# Reworking a nanobody's binding loops, one candidate at a time

The target is a sugar phosphate isomerase/epimerase from Corynebacterium, possibly one domain of it, and the binder is a nanobody. Both chains are numbered sequentially from their first residue.

Target sequence: MNIILSGTFTTRQDFFTLLGRAVWGVERSAPTNLDGMVDLIRESGLSSITVTGSWQVDTLDSERIEEVCDDLDVALKLNF

Starting nanobody: EVQLVESGGGLVQAGGSLRLSCVASGITRPLKNMAWYRQPPGNERDWVATISGDDPFYADSVKGRFTVSRDNAKNTLYLQMNSLEPEDTATYYCWDILRRIWGQGTLVTVSS

Every structure, contact and ranking described here was computed by a structure prediction model, not measured, so whether any of these designs really binds is unknown.

## 1. S52A + F57K + R100N

The first candidate changes two residues in the second binding loop (CDR2) and one in the third (CDR3). S52 packs against target K77, and its side chain hydrogen-bonds to the backbone of L78. F57 lies against N79, at the target's C-terminal end. R100 packs on Q56 and hydrogen-bonds to its backbone.

The candidate ranks better than the starting design and becomes the working design. A52 keeps the packing on K77 but loses the hydrogen bond, K57 hydrogen-bonds to N79, and N100 has no steady contact. Nearby, the unchanged T50 gains a hydrogen bond to the backbone of F80. A plausible reason is that a polar lysine suits polar N79 better than an aromatic ring does, though the three substitutions cannot be separated.

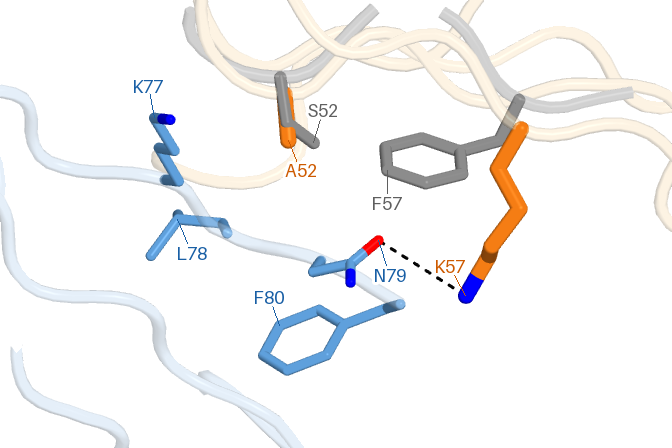
S52A and F57K near target residues K77, L78, N79 and F80, with old side chains in gray, new ones in orange and the target in blue. Throughout, dashed lines are the polar contacts of just the one model drawn; only those that persist from model to model count as bonds in the text.

## 2. I97P

I97, in CDR3, packs on L78 and F80, two hydrophobic target residues. This substitution replaces its flexible side chain with proline's compact ring.

The candidate ranks about level with the working design, which stays as it was. P97 still packs on both L78 and F80, while T50 loses its hydrogen bond to F80. Proline is also hydrophobic, which probably explains why so little changes.

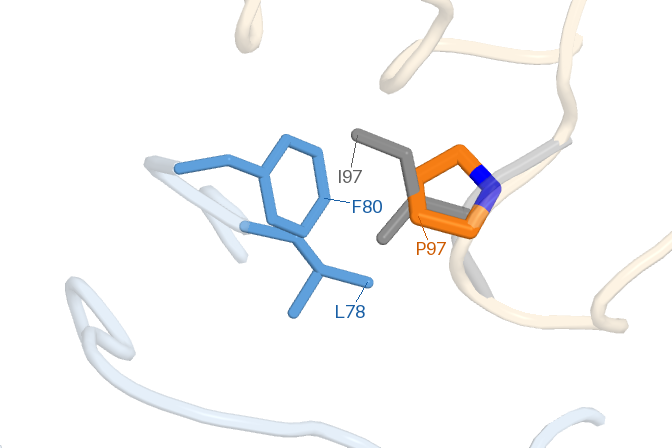
I97P beside target residues L78 and F80.

## 3. P30R + A52N + D55E + K57T

P30, in CDR1, only grazes E66 on a target helix. The other three positions are in CDR2: A52 packs on K77, D55 packs on K77 and forms a salt bridge with it, and K57 hydrogen-bonds to N79.

This candidate ranks far worse and is set aside. The new contacts look respectable: R30 pairs with D70, N52 hydrogen-bonds to N79 and to the backbone of L78, and E55 keeps the salt bridge. Against that, T57 makes no steady contact, and N33 loses both its packing on K77 and its hydrogen bond to L78. The disturbance around N33 may outweigh the gains, but the contacts do not show which substitution causes it.

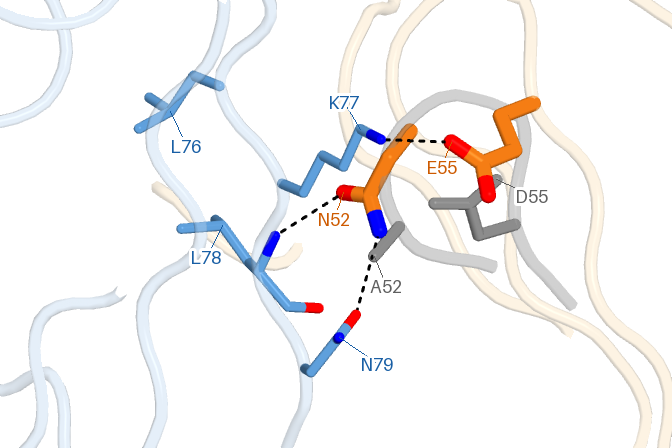
A52N and D55E near target residues L76, K77, L78 and N79.

## 4. A52G

A single substitution now tests A52, whose small side chain packs on K77. Glycine removes that side chain altogether.

The candidate ranks far worse, and the working design keeps its alanine. The model no longer settles on a confident placement, so there are no new contacts to interpret. Glycine gives up the methyl group that touches K77 and makes the loop more flexible; either could contribute, though the drop is large for so small a change.

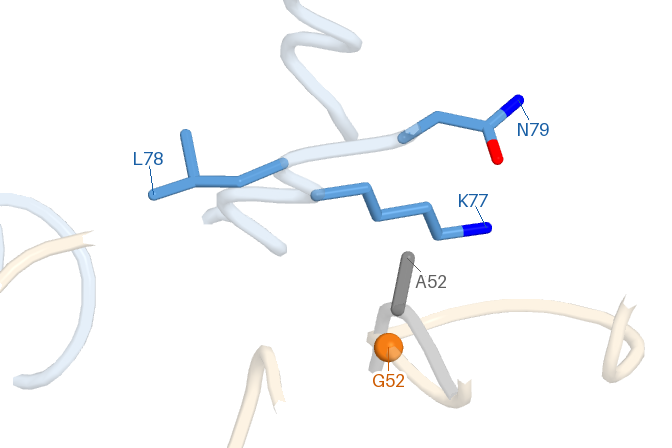
A52G near target residues K77, L78 and N79, with the variant laid onto the earlier design's pose.

## 5. K32R + A52W + D55Q + K57I

K32, in CDR1, lightly touches D70. In CDR2, A52 packs on K77, D55 packs on and pairs with the same lysine, and K57 hydrogen-bonds to N79.

The result ranks far worse, so none of the four is kept. Once again the predicted placement is unreliable. Glutamine has no charge to pair with K77, and tryptophan is far bulkier than the alanine it replaces. Either may matter, but the combination hides their separate effects.

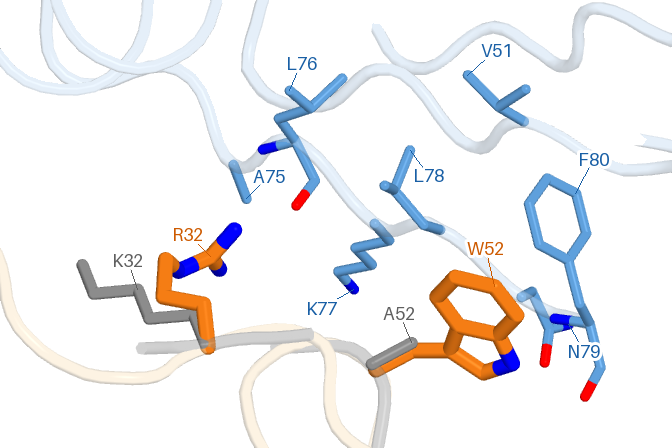
K32R and A52W near target residues including K77, L78, N79 and F80, with the variant laid onto the earlier design's pose.

## 6. N33F + A52V + L98F + R99F

N33, in CDR1, packs on K77 and L78, and its side chain hydrogen-bonds to the backbones of L76 and L78, on a target strand. A52 packs on K77. In CDR3, L98 packs on W55, S62, E66 and L78, while R99 packs on T59 and E63 and forms salt bridges with E63 and E66.

Ranked against the working design, this candidate is far worse and is not carried forward. The model finds no dependable pose for it. Phenylalanine can neither replace N33's hydrogen bonds nor pair with the acids facing R99, which is a likely part of the loss.

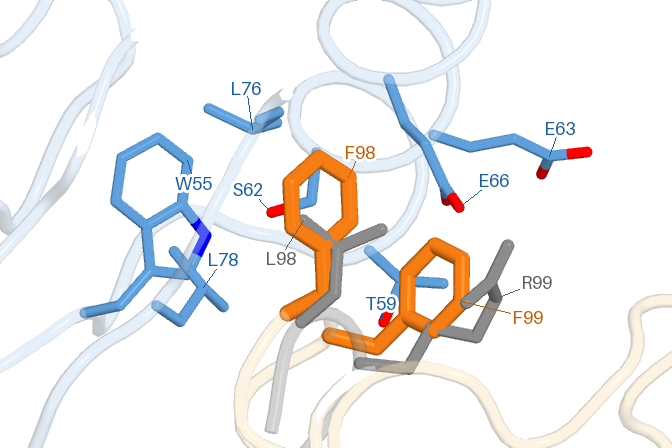
L98F and R99F near target residues W55, T59, S62, E63, E66, L76 and L78.

## 7. P56I

P56 is a CDR2 residue without steady target contact. Isoleucine is also hydrophobic, but it lacks proline's rigid ring.

The two designs rank about the same, and P56 stays in place. I56 makes no steady contact either, which fits the lack of a clear effect.

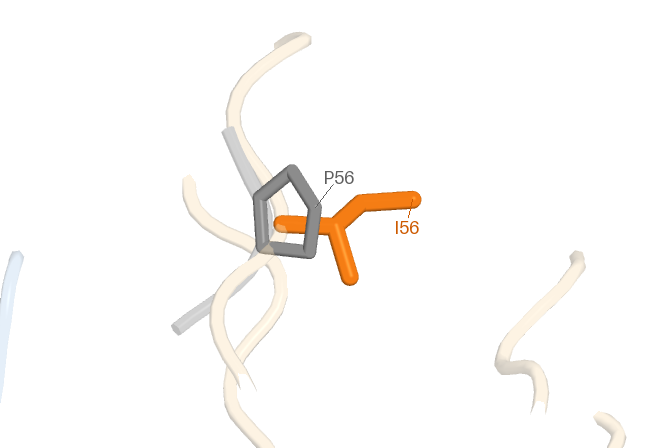
P56I in CDR2, with no target residue close enough to be drawn.

## 8. R29N + D55S + I97V + L98A

This candidate draws on all three loops. R29, in CDR1, packs on E67 and D70 and forms salt bridges with both. D55 pairs with K77, I97 packs on L78 and F80, and L98 covers W55, S62, E66 and L78.

It ranks far worse, leaving the working design unchanged. No confident pose emerges. Two charged side chains become neutral and two hydrophobic ones shrink, so lost charge pairing and lost packing are both reasonable suspects.

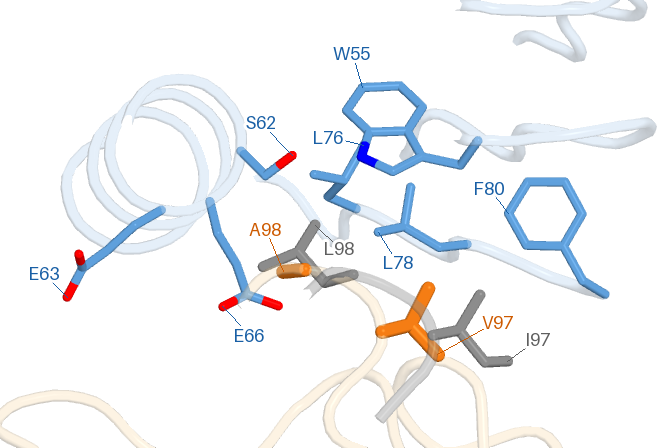
I97V and L98A near target residues including W55, S62, E66, L78 and F80.

## 9. G53Y + D54E + P56I + N100Q

G53, in CDR2, barely reaches K77. Its neighbors D54 and P56 have no steady target contact, and neither does N100 in CDR3.

The candidate ranks better, and all four substitutions enter the working design. Y53 packs on A75, L76 and K77 and hydrogen-bonds to the backbone of L76. Q100 hydrogen-bonds to the backbone of W55, I56 brushes F80, and E54 remains without contact. Elsewhere, K32 gains a salt bridge with E66, while A52 and D55 now pack on F80. Some contacts are lost, including T50's hydrogen bond to F80. Tyrosine's large ring and hydroxyl probably help by filling space that glycine left open, but the credit belongs to the group.

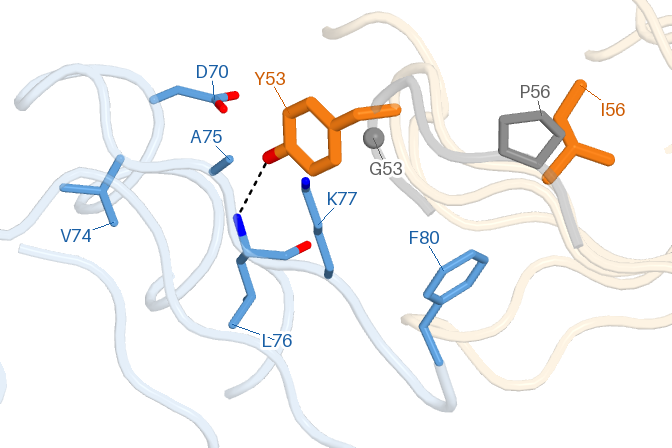
G53Y and P56I near target residues D70, V74, A75, L76, K77 and F80.

## 10. R29I + T50I + Y53T

R29 packs on E67 and D70 and forms salt bridges with D70 and D71. T50, in CDR2, packs on F80, and Y53 has its contacts with A75, L76 and K77.

This version ranks far worse and is dropped. I29 packs only on E66, I50 merely grazes L78, N79 and F80, and T53 keeps just A75. R99 also loses its salt bridge with E66. Isoleucine cannot pair with the acidic helix, and threonine is much smaller than tyrosine, so both losses may contribute.

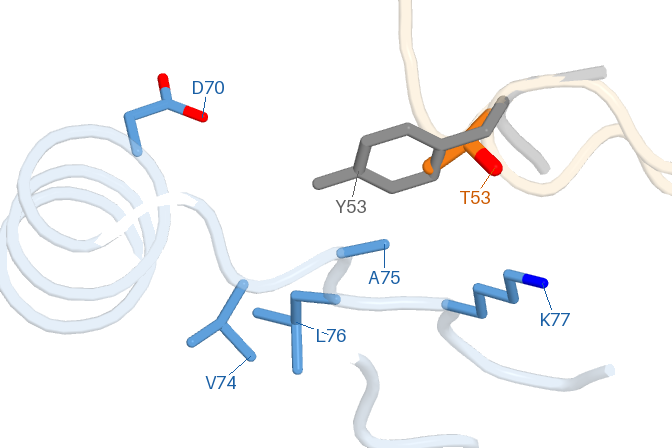
Y53T near target residues D70, V74, A75, L76 and K77.

## 11. A52S + Y53G + I56P + K57F

All four substitutions are in CDR2. A52 packs on K77 and F80, Y53 on A75, L76 and K77, and I56 touches F80 lightly. K57 packs on F80 and hydrogen-bonds to its backbone.

The candidate ranks far worse, so the working design stands. S52 gains a hydrogen bond to the backbone of L78 but loses its steady packing. G53 scarcely meets K77, P56 has no steady contact, and F57 packs on N79 instead of F80. K32 also loses its salt bridge with E66. Removing tyrosine's bulk is one likely cost among several.

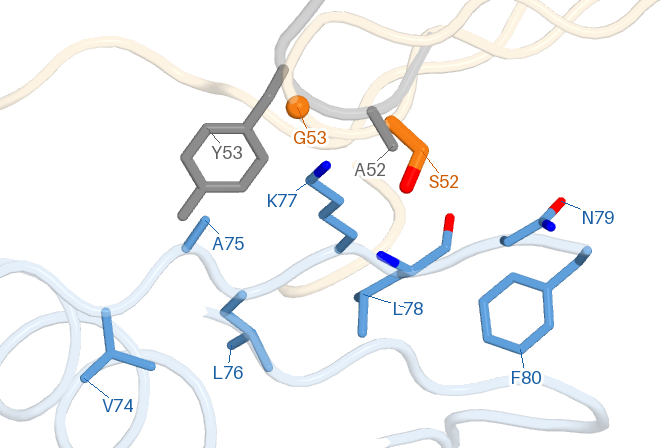
A52S and Y53G near target residues including A75, L76, K77, L78 and F80.

## 12. N33S + D55E + I56T

N33 hydrogen-bonds to the backbones of L76 and L78 and packs on L78. D55 forms a salt bridge with K77 and packs on F80, which I56 barely reaches.

The candidate ranks worse, though not by the widest margin, and is not adopted. E55 and T56 reproduce the contacts of the residues they replace. S33 keeps its hydrogen bond to L78 but loses the one to L76. Serine's smaller polar side chain may simply offer less than asparagine's, although the other two substitutions could also play a part.

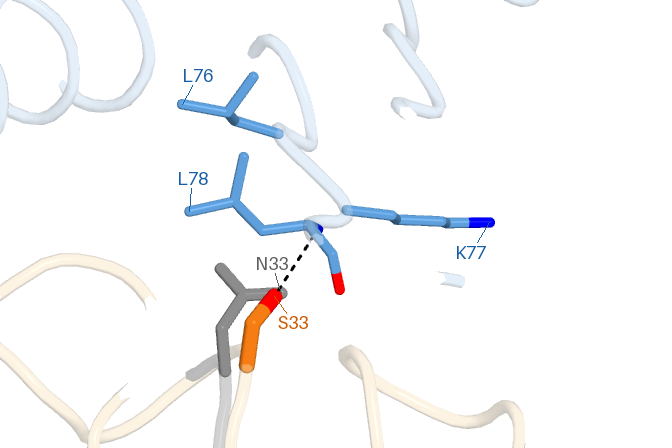
N33S near target residues L76, K77 and L78.

## 13. R29I + A52I + D55V + K57E

R29 packs on E67 and D70 and pairs with D70 and D71. A52 packs on K77 and F80, D55 pairs with K77 and packs on F80, and K57 packs on F80 while hydrogen-bonding to its backbone.

Together these substitutions rank far worse, and the working design is retained. I29 still packs on E66 and D70 but has no charge to offer them. I52 packs on K77 and N79, whereas V55 and E57 make no steady contact. K32 loses its salt bridges with E66 and D70. Lost charge pairing is the most visible common thread.

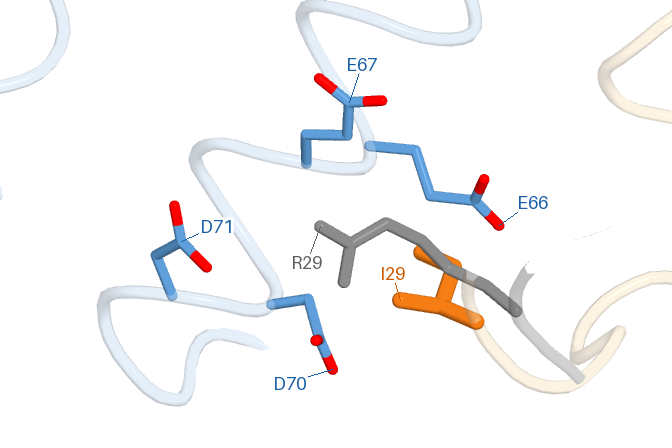
R29I near target residues E66, E67, D70 and D71.

## 14. Y53N + I56P + K57F + I97L

Y53 packs on A75, L76 and K77 and hydrogen-bonds to the backbone of L76. I56 grazes F80, K57 packs on F80 and hydrogen-bonds to its backbone, and I97 packs on L78 and N79.

The candidate ranks worse and goes no further. N53 retains packing on A75 and K77 but not the contact with L76. P56 has no steady contact, F57 shifts to N79, and L97 packs on L78 and F80. K32's salt bridge with E66 disappears, as does the packing of A52 and D55 on F80. Asparagine is polar but lacks tyrosine's broad ring, which may explain part of the decline.

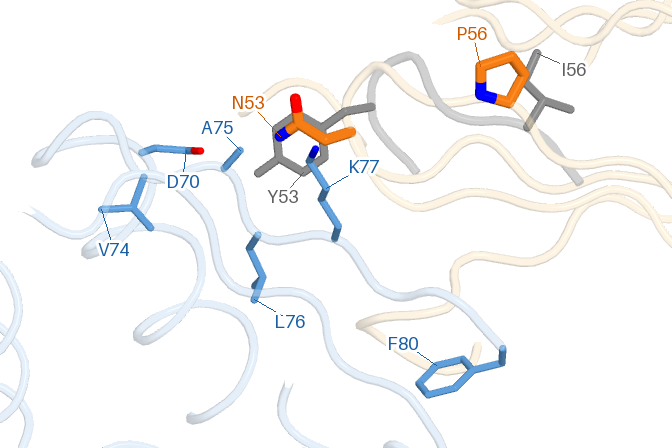
Y53N and I56P near target residues D70, V74, A75, L76, K77 and F80.

## 15. N33L + Y53F + L98S

N33 makes its two hydrogen bonds to the backbones of L76 and L78. Y53 packs nearby and adds another to L76. L98 packs on S62, E63, E66 and L78, and its own backbone hydrogen-bonds to S62.

This combination ranks far worse and is rejected. Its pose is too uncertain to compare contacts. Leucine cannot make N33's side-chain hydrogen bonds, phenylalanine lacks tyrosine's hydroxyl, and serine offers less hydrophobic surface than leucine. Any of these could hurt.

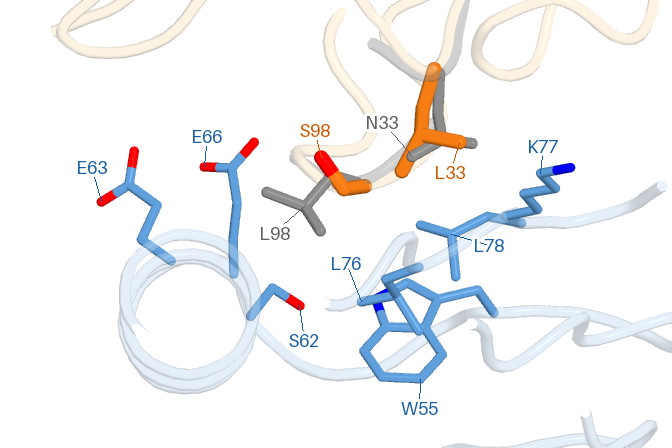
N33L and L98S near target residues including W55, S62, E66, L76 and L78, with the variant laid onto the earlier design's pose.

## 16. Q100N

Q100, in CDR3, hydrogen-bonds to the backbone of W55. Asparagine has the same amide group on a shorter side chain.

The substitution ranks better and is carried forward. N100 makes no steady target contact, so the hydrogen bond is gone, while N33 regains packing on K77. The contacts do not clearly explain the gain; perhaps the longer glutamine costs more than its single hydrogen bond returns.

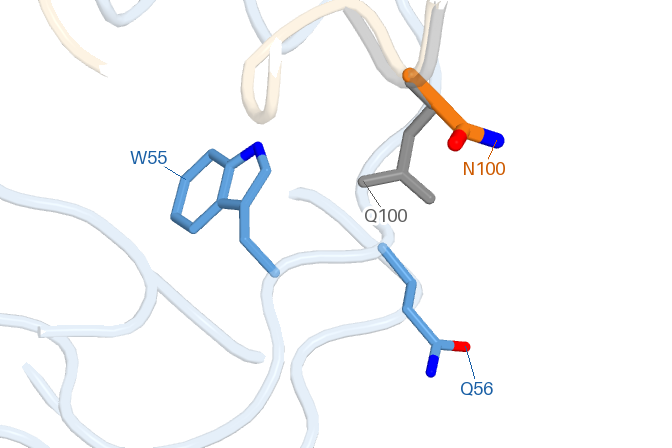
Q100N near target residues W55 and Q56.

## 17. N33Y

N33 now packs on K77 and L78 and hydrogen-bonds to the backbones of L76 and L78. Tyrosine can also hydrogen-bond, but it is much larger.

Alone, this substitution ranks far worse, and N33 remains. The model gives no confident pose. Tyrosine is probably too bulky for a position where asparagine already fits closely.

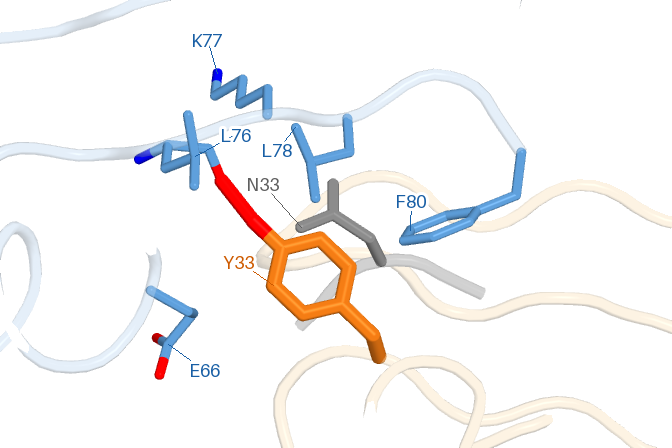
N33Y near target residues E66, L76, K77, L78 and F80.

## 18. R29L

R29 packs on E66 and E67 and forms salt bridges with E67 and D70. Leucine is hydrophobic and uncharged.

The candidate ranks far worse, and the working design keeps R29. L29 has no steady target contact, and K32 loses its salt bridge with E66. The likely reason is straightforward: leucine cannot pair with a cluster of acids.

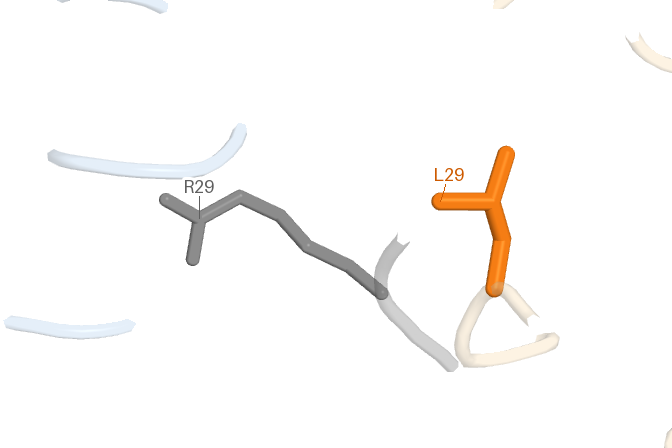
R29L in CDR1, with the old binder laid onto the new pose and no target residue close enough to be drawn.

## The final design

The best design overall is the one from candidate 16, which ranks far better than the starting nanobody and has a confidently predicted interface. It carries S52A, G53Y, D54E, P56I, F57K and R100N.

Final nanobody: EVQLVESGGGLVQAGGSLRLSCVASGITRPLKNMAWYRQPPGNERDWVATIAYEDIKYADSVKGRFTVSRDNAKNTLYLQMNSLEPEDTATYYCWDILRNIWGQGTLVTVSS

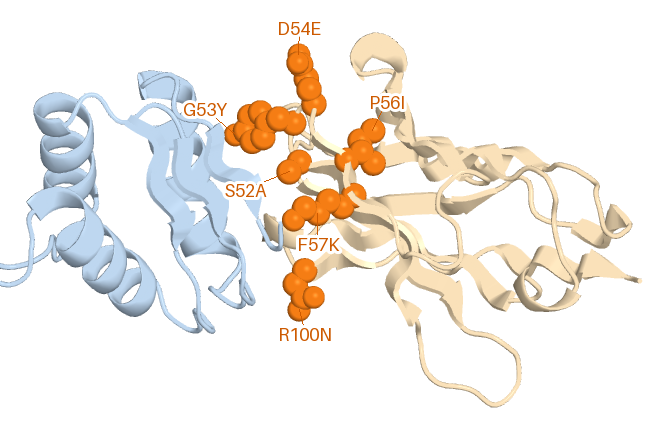
The whole final complex, with the target in pale blue, the binder in pale orange and the side chains that differ from the start as orange spheres.

## What this target wants from a binder

The predictions favor positive charge facing the target's acidic helix residues. R29 is the clearest case: leucine alone ranks far worse, and isoleucine or asparagine fares no better in combinations. K32 and R99 also pair with these acids, but their replacements were tried only in groups.

Along the strand from A75 to L78, N33 is best left alone. Tyrosine fails there by itself, and serine, leucine and phenylalanine all appear in losing combinations. Position 52 favors a small side chain, but not glycine. Tyrosine at 53 is favored for its broad packing, with glycine, threonine, asparagine and phenylalanine all in candidates that rank worse. D55 offers K77 a negative charge; neutral replacements accompany large losses, and even glutamate has appeared only in losing groups.

Near the C-terminal end, lysine at 57 is favored over the alternatives tried, though never in isolation. L98 seems to need its hydrophobic bulk, again on combined evidence. Position 97 is more tolerant, since proline ranks about level with isoleucine, and position 56 accepts either proline or isoleucine. At 100, asparagine is preferred to glutamine despite making fewer contacts, a reminder that counting contacts does not always predict the ranking.

The main things to avoid are uncharged side chains opposite the acids, bulk at positions 33 and 52, and the loss of tyrosine's ring at 53.